Interviewer: The target is a GNAT family acetyltransferase from Shouchella, and the binder is a 66-residue minibinder.

Target sequence: MTYWTKVATSEQEHSDCASVRHHVFIEEQGVSPSIERDQHDESATHIIMYDEKTPIGTGRVRLLAHNEAKIERVCVVKEKRRSGAGKQLMTALEEASARMGAKAAKLNAQTHASYFYEKLGYTVTSPEFIDAGIPHVTMSKPLTSKSGLIAD

Starting binder: MTKEEIKKYRIYEFFRLLFEKGLLDGELSALDAFPIVLKLFDENPGLSFEELLEIFIERLKEYESR

Here is the predicted structure of the unmutated complex.
Amino acid sequence: MTYWTKVATSEQEHSDCASVRHHVFIEEQGVSPSIERDQHDESATHIIMYDEKTPIGTGRVRLLAHNEAKIERVCVVKEKRRSGAGKQLMTALEEASARMGAKAAKLNAQTHASYFYEKLGYTVTSPEFIDAGIPHVTMSKPLTSKSGLIAD
Amino acid sequence: MTKEEIKKYRIYEFFRLLFEKGLLDGELSALDAFPIVLKLFDENPGLSFEELLEIFIERLKEYESR
Repeated sequence: MTYWTKVATSEQEHSDCASVRHHVFIEEQGVSPSIERDQHDESATHIIMYDEKTPIGTGRVRLLAHNEAKIERVCVVKEKRRSGAGKQLMTALEEASARMGAKAAKLNAQTHASYFYEKLGYTVTSPEFIDAGIPHVTMSKPLTSKSGLIAD
Repeated sequence: MTKEEIKKYRIYEFFRLLFEKGLLDGELSALDAFPIVLKLFDENPGLSFEELLEIFIERLKEYESR
């Protein structure tokens, strides 16, 4: 696997994040542009994933109360979805979350995809709920820092 | 369990199989697969997971070629 990730910091890197989200959520999935972007985009930490120079994946992290990080807007371009990119992207998002001081990562997952997150160390923390017509659960993972004192 | 609950459980277990086989990777691949799996189960009541998997692979290839 030759993909690489970084925290988006330049205008071009932020544009690449927006481009991947536009392709996946707006063009492919039909999410309204007015809903896909929201107020959290300006304050969130964004990860960009490249195959060489081509943007192929992104996600964002924002810090919540109680030292939790919310991982959102995770997407990979269609042609890379069965290539291990999703796991690599999640690793980068979790590392960024820990650098922000988060002690746990939290996300809303499609119930049918929950096994993917379970293999990454997430556990279900909510009842099932419907979002955009698809069953979801909230999942959480303690973030490993330089010590094991955070895991509980 | 009701028939609806059994079907829902079988669909969830089928998704776990898809991830175990490396046919899905990450949440968006599950999203792509969800309508395919729903239709697959509706059209093929009583097939084994092995039989459903063979059909699923063919349909996933068609979806990805669009």

Where do they meet?

Designer: The site spans the target's basic K78, R81 and R82, and a neighboring surface from Q110 to E118 that is rich in aromatic side chains. All structures and outcomes here are computational predictions about that interface, not measurements.

Interviewer: With the starting binder as the working design, what do G26K and E64L do together?

Designer: The pair is predicted to be harmful. The binder's loop residue G26 grazes target F116, while E64, in helix 3, lies against target K78 and forms a salt bridge with R82. Leucine cannot keep that bridge, and lysine may strain the loop, but the variant cannot be placed reliably, and neither mutation can be blamed alone.

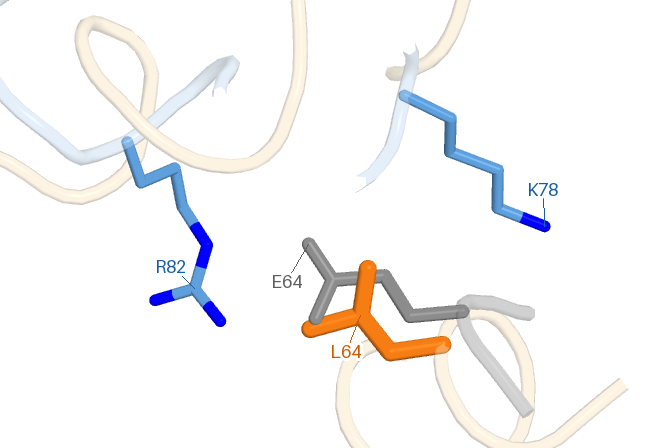
E64L is overlaid on the earlier pose near target K78 and R82, with the old side chain gray, the new one orange and target residues blue. In every panel, a dashed line is a polar contact in that particular model; the description keeps to bonds found in a majority of the models.

Interviewer: What about L24K, in the binder's loop?

Designer: It is predicted to be harmful. L24 has no consistent contact with the target, and the variant's placement is uncertain, so contacts offer no explanation. Perhaps leucine supports the loop's shape.

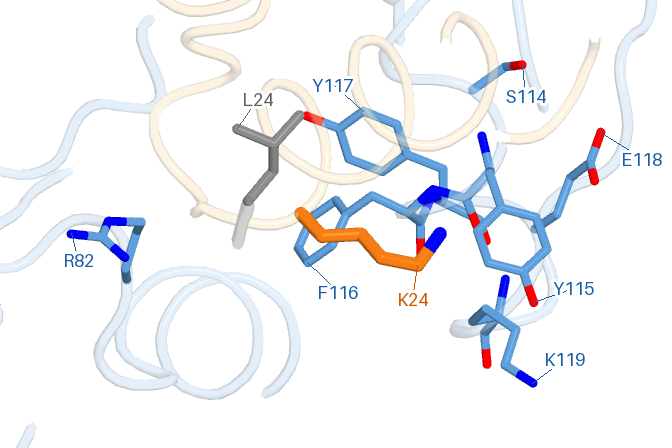
L24K is overlaid on the earlier pose, with target R82, Y115 and F116.

Interviewer: And D25E with E27W?

Designer: That combination comes out as harmful. The binder's D25 rests against target R82 and hydrogen-bonds to the backbone of G84. Its E27, in helix 2, hydrogen-bonds to target Y117 and the Q110 backbone. Larger side chains may disrupt this geometry, though the variant has no dependable pose and the two effects cannot be separated.

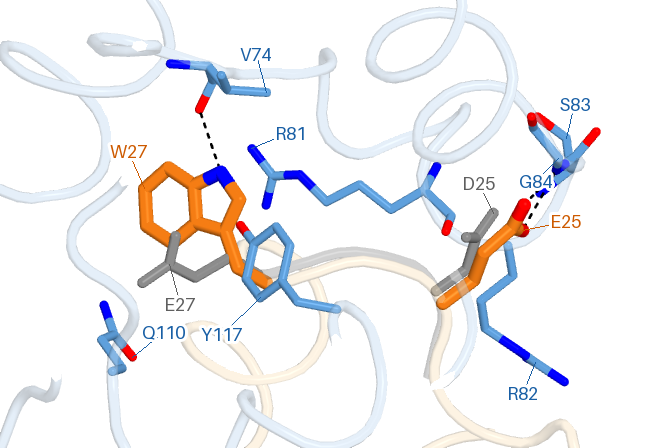
D25E and E27W are shown with target R82, G84, Q110 and Y117.

Interviewer: How does F34T fare, in helix 2?

Designer: It is predicted to be harmless, with no real gain, so the working design stays. Phenylalanine lies against target H112 and I134, whereas threonine only brushes Q110 and H112. The ring apparently contributes little.

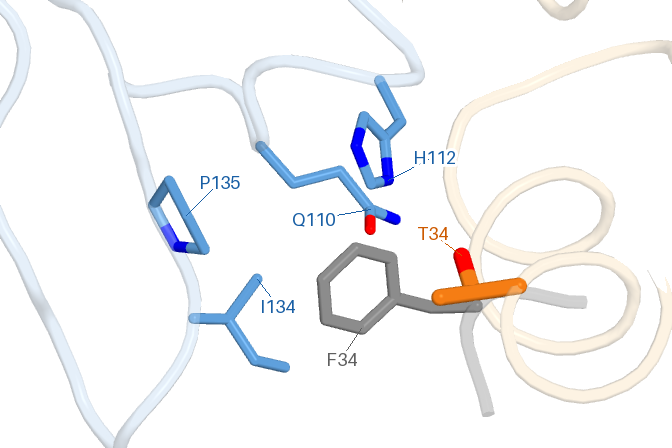
F34T is shown with target Q110, H112 and I134.

Interviewer: And F34R?

Designer: Arginine is predicted to be helpful and enters the working design. It keeps the contact with target I134, though not with H112 in this model. A long side chain with a polar tip may suit the spot, but the contacts alone do not explain the gain.

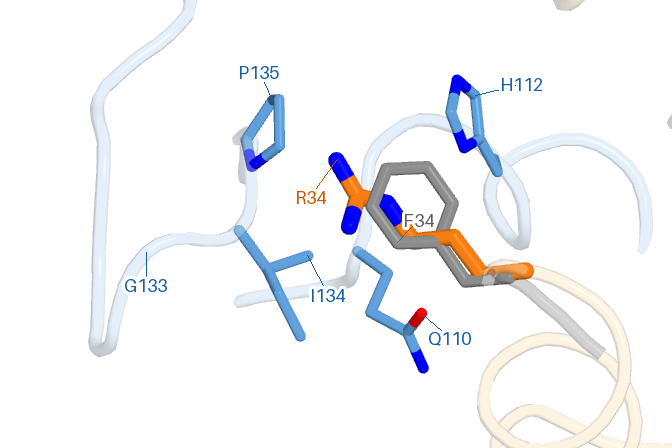
F34R appears beside target H112, G133 and I134.

Interviewer: What does L31H do, in the same helix?

Designer: The prediction is neutral, and leucine stays. Both side chains sit against target Q29 and Q110. Histidine adds a hydrogen bond to Q110, and binder R34 gains one to target H112, yet these bring no clear benefit.

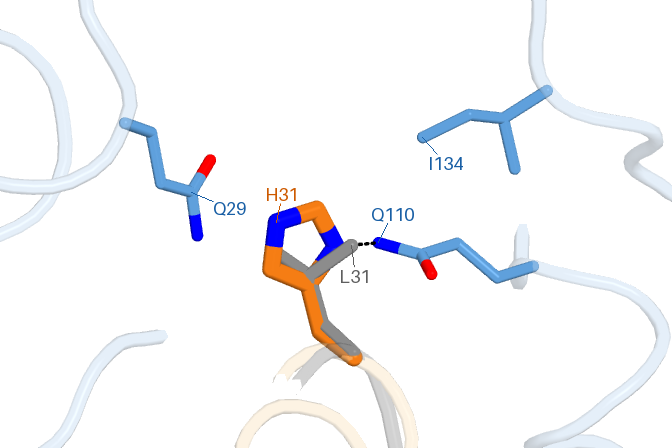
L31H appears with target Q29, Q110 and I134.

Interviewer: What about L60Q with E64Y, in helix 3?

Designer: Together they are predicted to be very helpful, and both join the working design. Where leucine skims target R82, glutamine lies against it and makes a hydrogen bond. Tyrosine trades a salt bridge with R82 for packing against target K78 and R82, while binder L31 loses touch with target Q29. Aromatic rings often pair well with long cationic side chains, but the credit belongs to the pair.

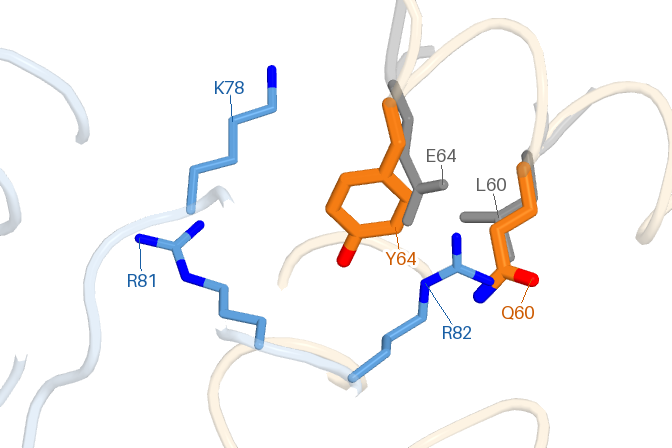
L60Q and E64Y are drawn with target K78, R81 and R82.

Interviewer: How does R34K compare?

Designer: It is predicted to be very harmful. In the working design, arginine touches both target H112 and I134. Lysine keeps only H112, and a new hydrogen bond from binder D25 to the target's S83 backbone does not compensate. Positive charge alone seems insufficient.

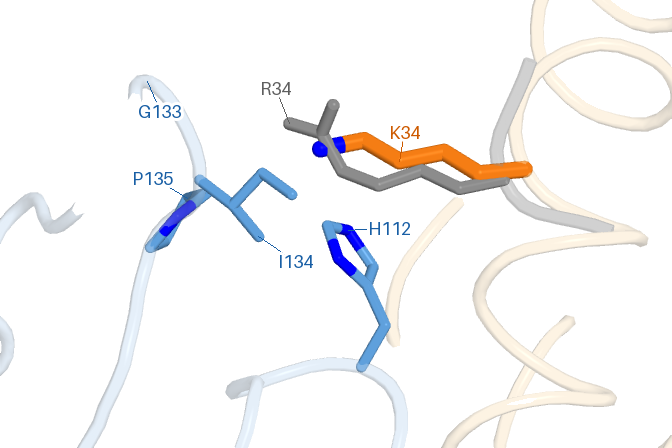
R34K is drawn with target H112, I134 and P135.

Interviewer: And F15G, in helix 1?

Designer: This mutation is expected to be severely harmful. Phenylalanine leans on target H112, and with glycine the binder has no reliable placement. Glycine removes the ring and tends to destabilize helices, and either could matter.

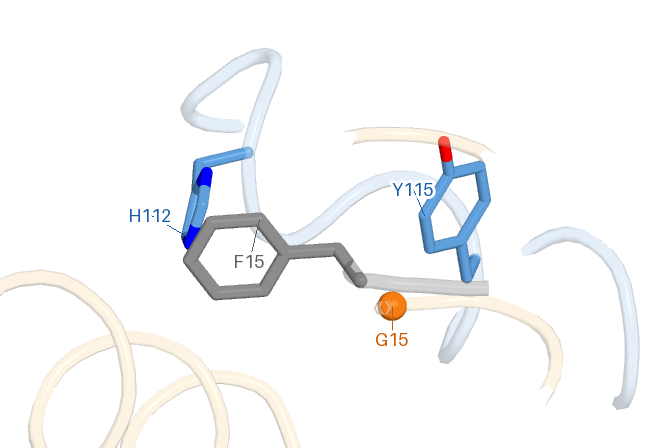
F15G is shown with target H112 and Y115.

Interviewer: What happens with D25W in the loop?

Designer: A harmful effect is predicted. Tryptophan settles against target R81 and R82 but gives up the hydrogen bond to the G84 backbone. Binder Q60 also stops packing against R82, although E27 gains a hydrogen bond to target Q110. The target's loop probably prefers a short acceptor to bulk.

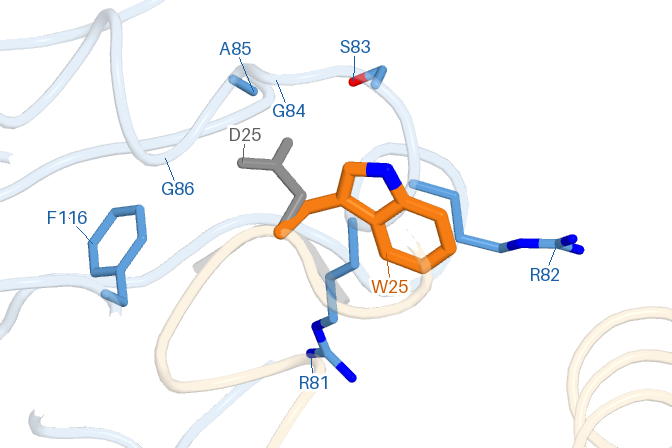
D25W appears with target R81, R82, S83 and G84.

Interviewer: What does L31H do now that the binder carries Q60 and Y64?

Designer: Here it is predicted to be helpful, and the working design takes it up. Leucine now touches only target Q110, while histidine hydrogen-bonds to Q110 and also reaches Q29. Restoring that contact may be why the same mutation pays off in this background.

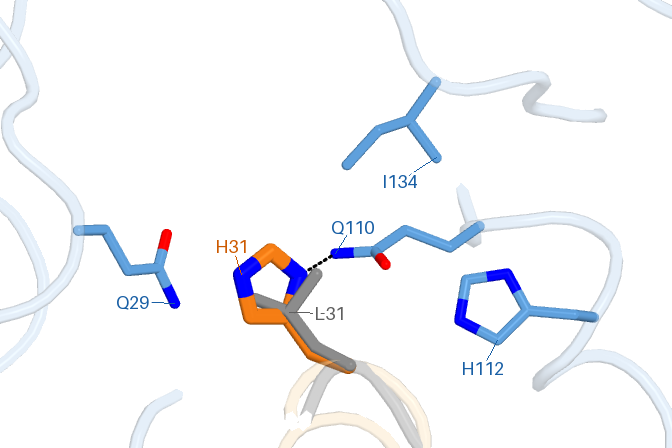
L31H is drawn with target Q29, Q110 and H112.

Interviewer: And R34Q?

Designer: Glutamine is predicted to be harmful. It hydrogen-bonds to target H112 but loses I134. In helix 1, binder Y12 also loses its packing against target T111 and H112 and its hydrogen bond to E128, so the cost may extend beyond the mutated position.

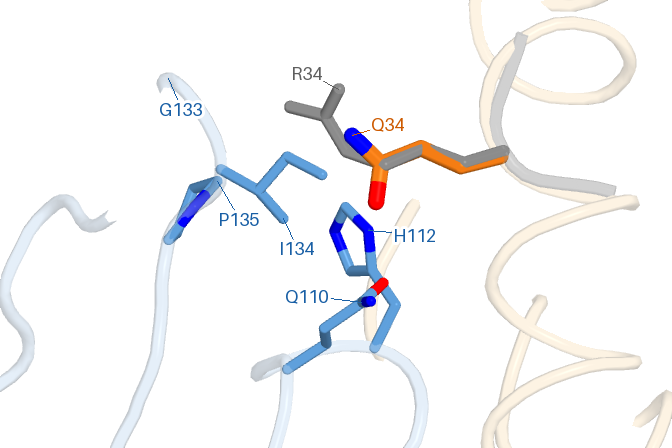
R34Q is shown with target Q110, H112 and I134.

Interviewer: What about L23Q, in the loop?

Designer: It looks harmless but no better, so leucine remains. Either residue only grazes target R82, which suggests a peripheral position.

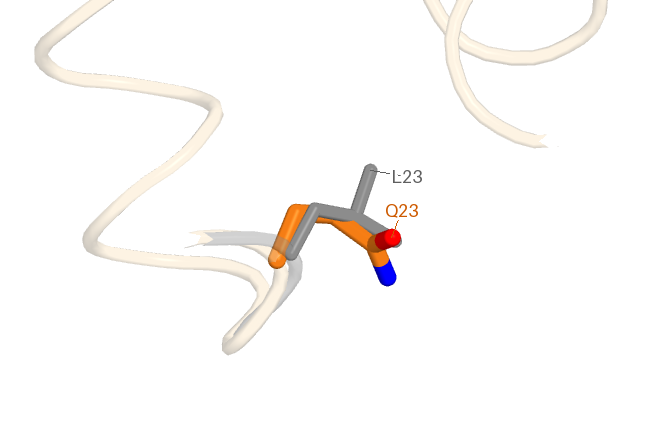
L23Q is shown with no target residue near enough to draw.

Interviewer: How does R34K fare with the binder's H31 in place?

Designer: Again, it is predicted to be very harmful. Lysine keeps target H112 and loses I134. Binder Y12 gains a hydrogen bond to target S114 but lets go of H112 and E128, and binder A30 loses its backbone hydrogen bond to H112. Arginine's reach and flat tip may matter, though the contacts do not clearly explain why lysine fares worse than glutamine.

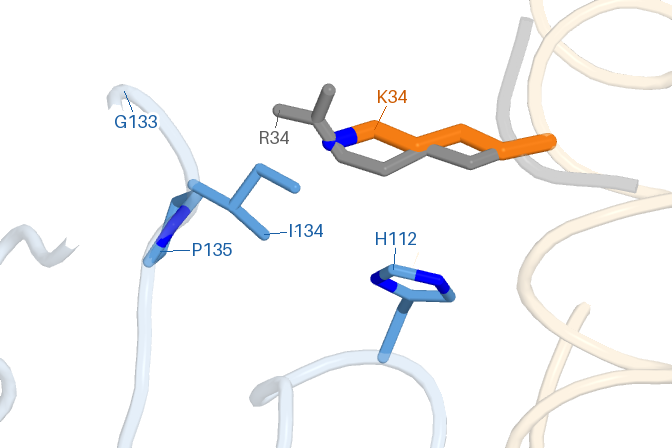
R34K appears beside target H112, G133 and I134.

Interviewer: And H31R?

Designer: That one is predicted to be harmful. Arginine still touches target Q29 and Q110 but lacks histidine's hydrogen bond to Q110. Binder Y12 loses target T111, H112 and E128, while binder I11 picks up H112. The compact ring seems better placed to bond here.

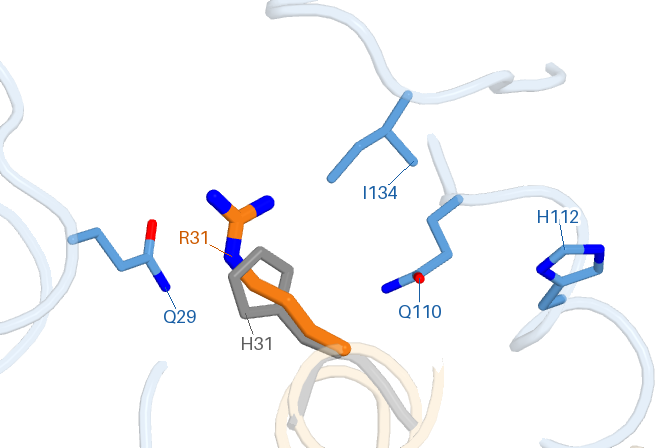
H31R is shown with target Q29, Q110 and H112.

Interviewer: What does Y64F do?

Designer: Removing the hydroxyl is predicted to be strongly harmful. Both rings lie against target K78 and R82, so the contacts do not account for it. The hydroxyl might help through solvation or the ring's electrostatics.

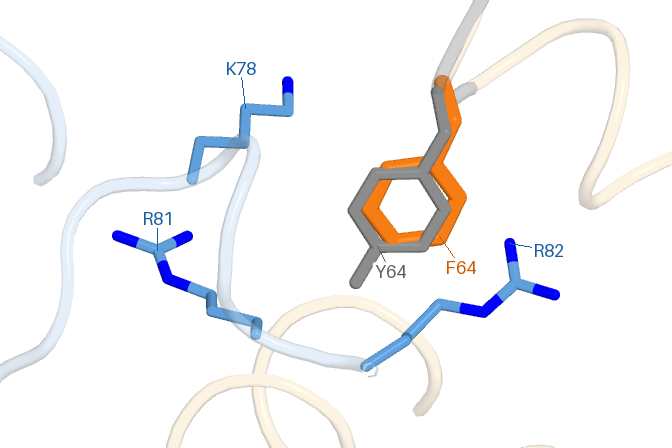
Y64F is drawn with target K78, R81 and R82.

Interviewer: Which variant is best overall?

Designer: The one carrying L31H, F34R, L60Q and E64Y. It is predicted to be far better than the start, with a confidently modelled interface.

Its sequence: MTKEEIKKYRIYEFFRLLFEKGLLDGELSAHDARPIVLKLFDENPGLSFEELLEIFIERQKEYYSR

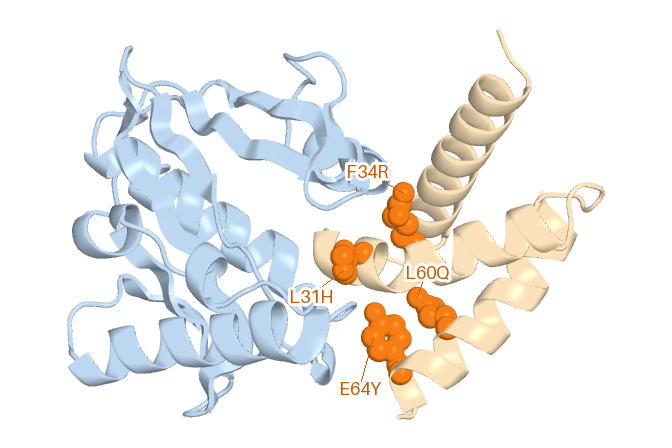
The whole complex shows the target in pale blue and the binder in pale orange, with the mutated side chains as orange spheres.

Interviewer: So what does this target want from a binder?

Designer: In helix 1, the predictions favor aromatics at 12, 15 and 19 against the target's T111 to F116 stretch, with K8 and R16 forming salt bridges to target E128 and E118. Of these, only F15 is probed by a mutation. They also favor keeping the binder's acidic D25 and E27, which hydrogen-bond to the target's backbone.

In helix 2, they favor histidine at 31 facing target Q29 and Q110, and arginine at 34 across H112 and I134. In helix 3, they favor glutamine at 60 together with tyrosine at 64 against the target's basic patch, the background in which H31 helps.

They disfavor glycine at binder position 15, lysine at 24, bulk at 25, arginine at 31 and glutamine in place of R34. Even conservative swaps deserve caution, since R34K and Y64F carry some of the largest predicted costs.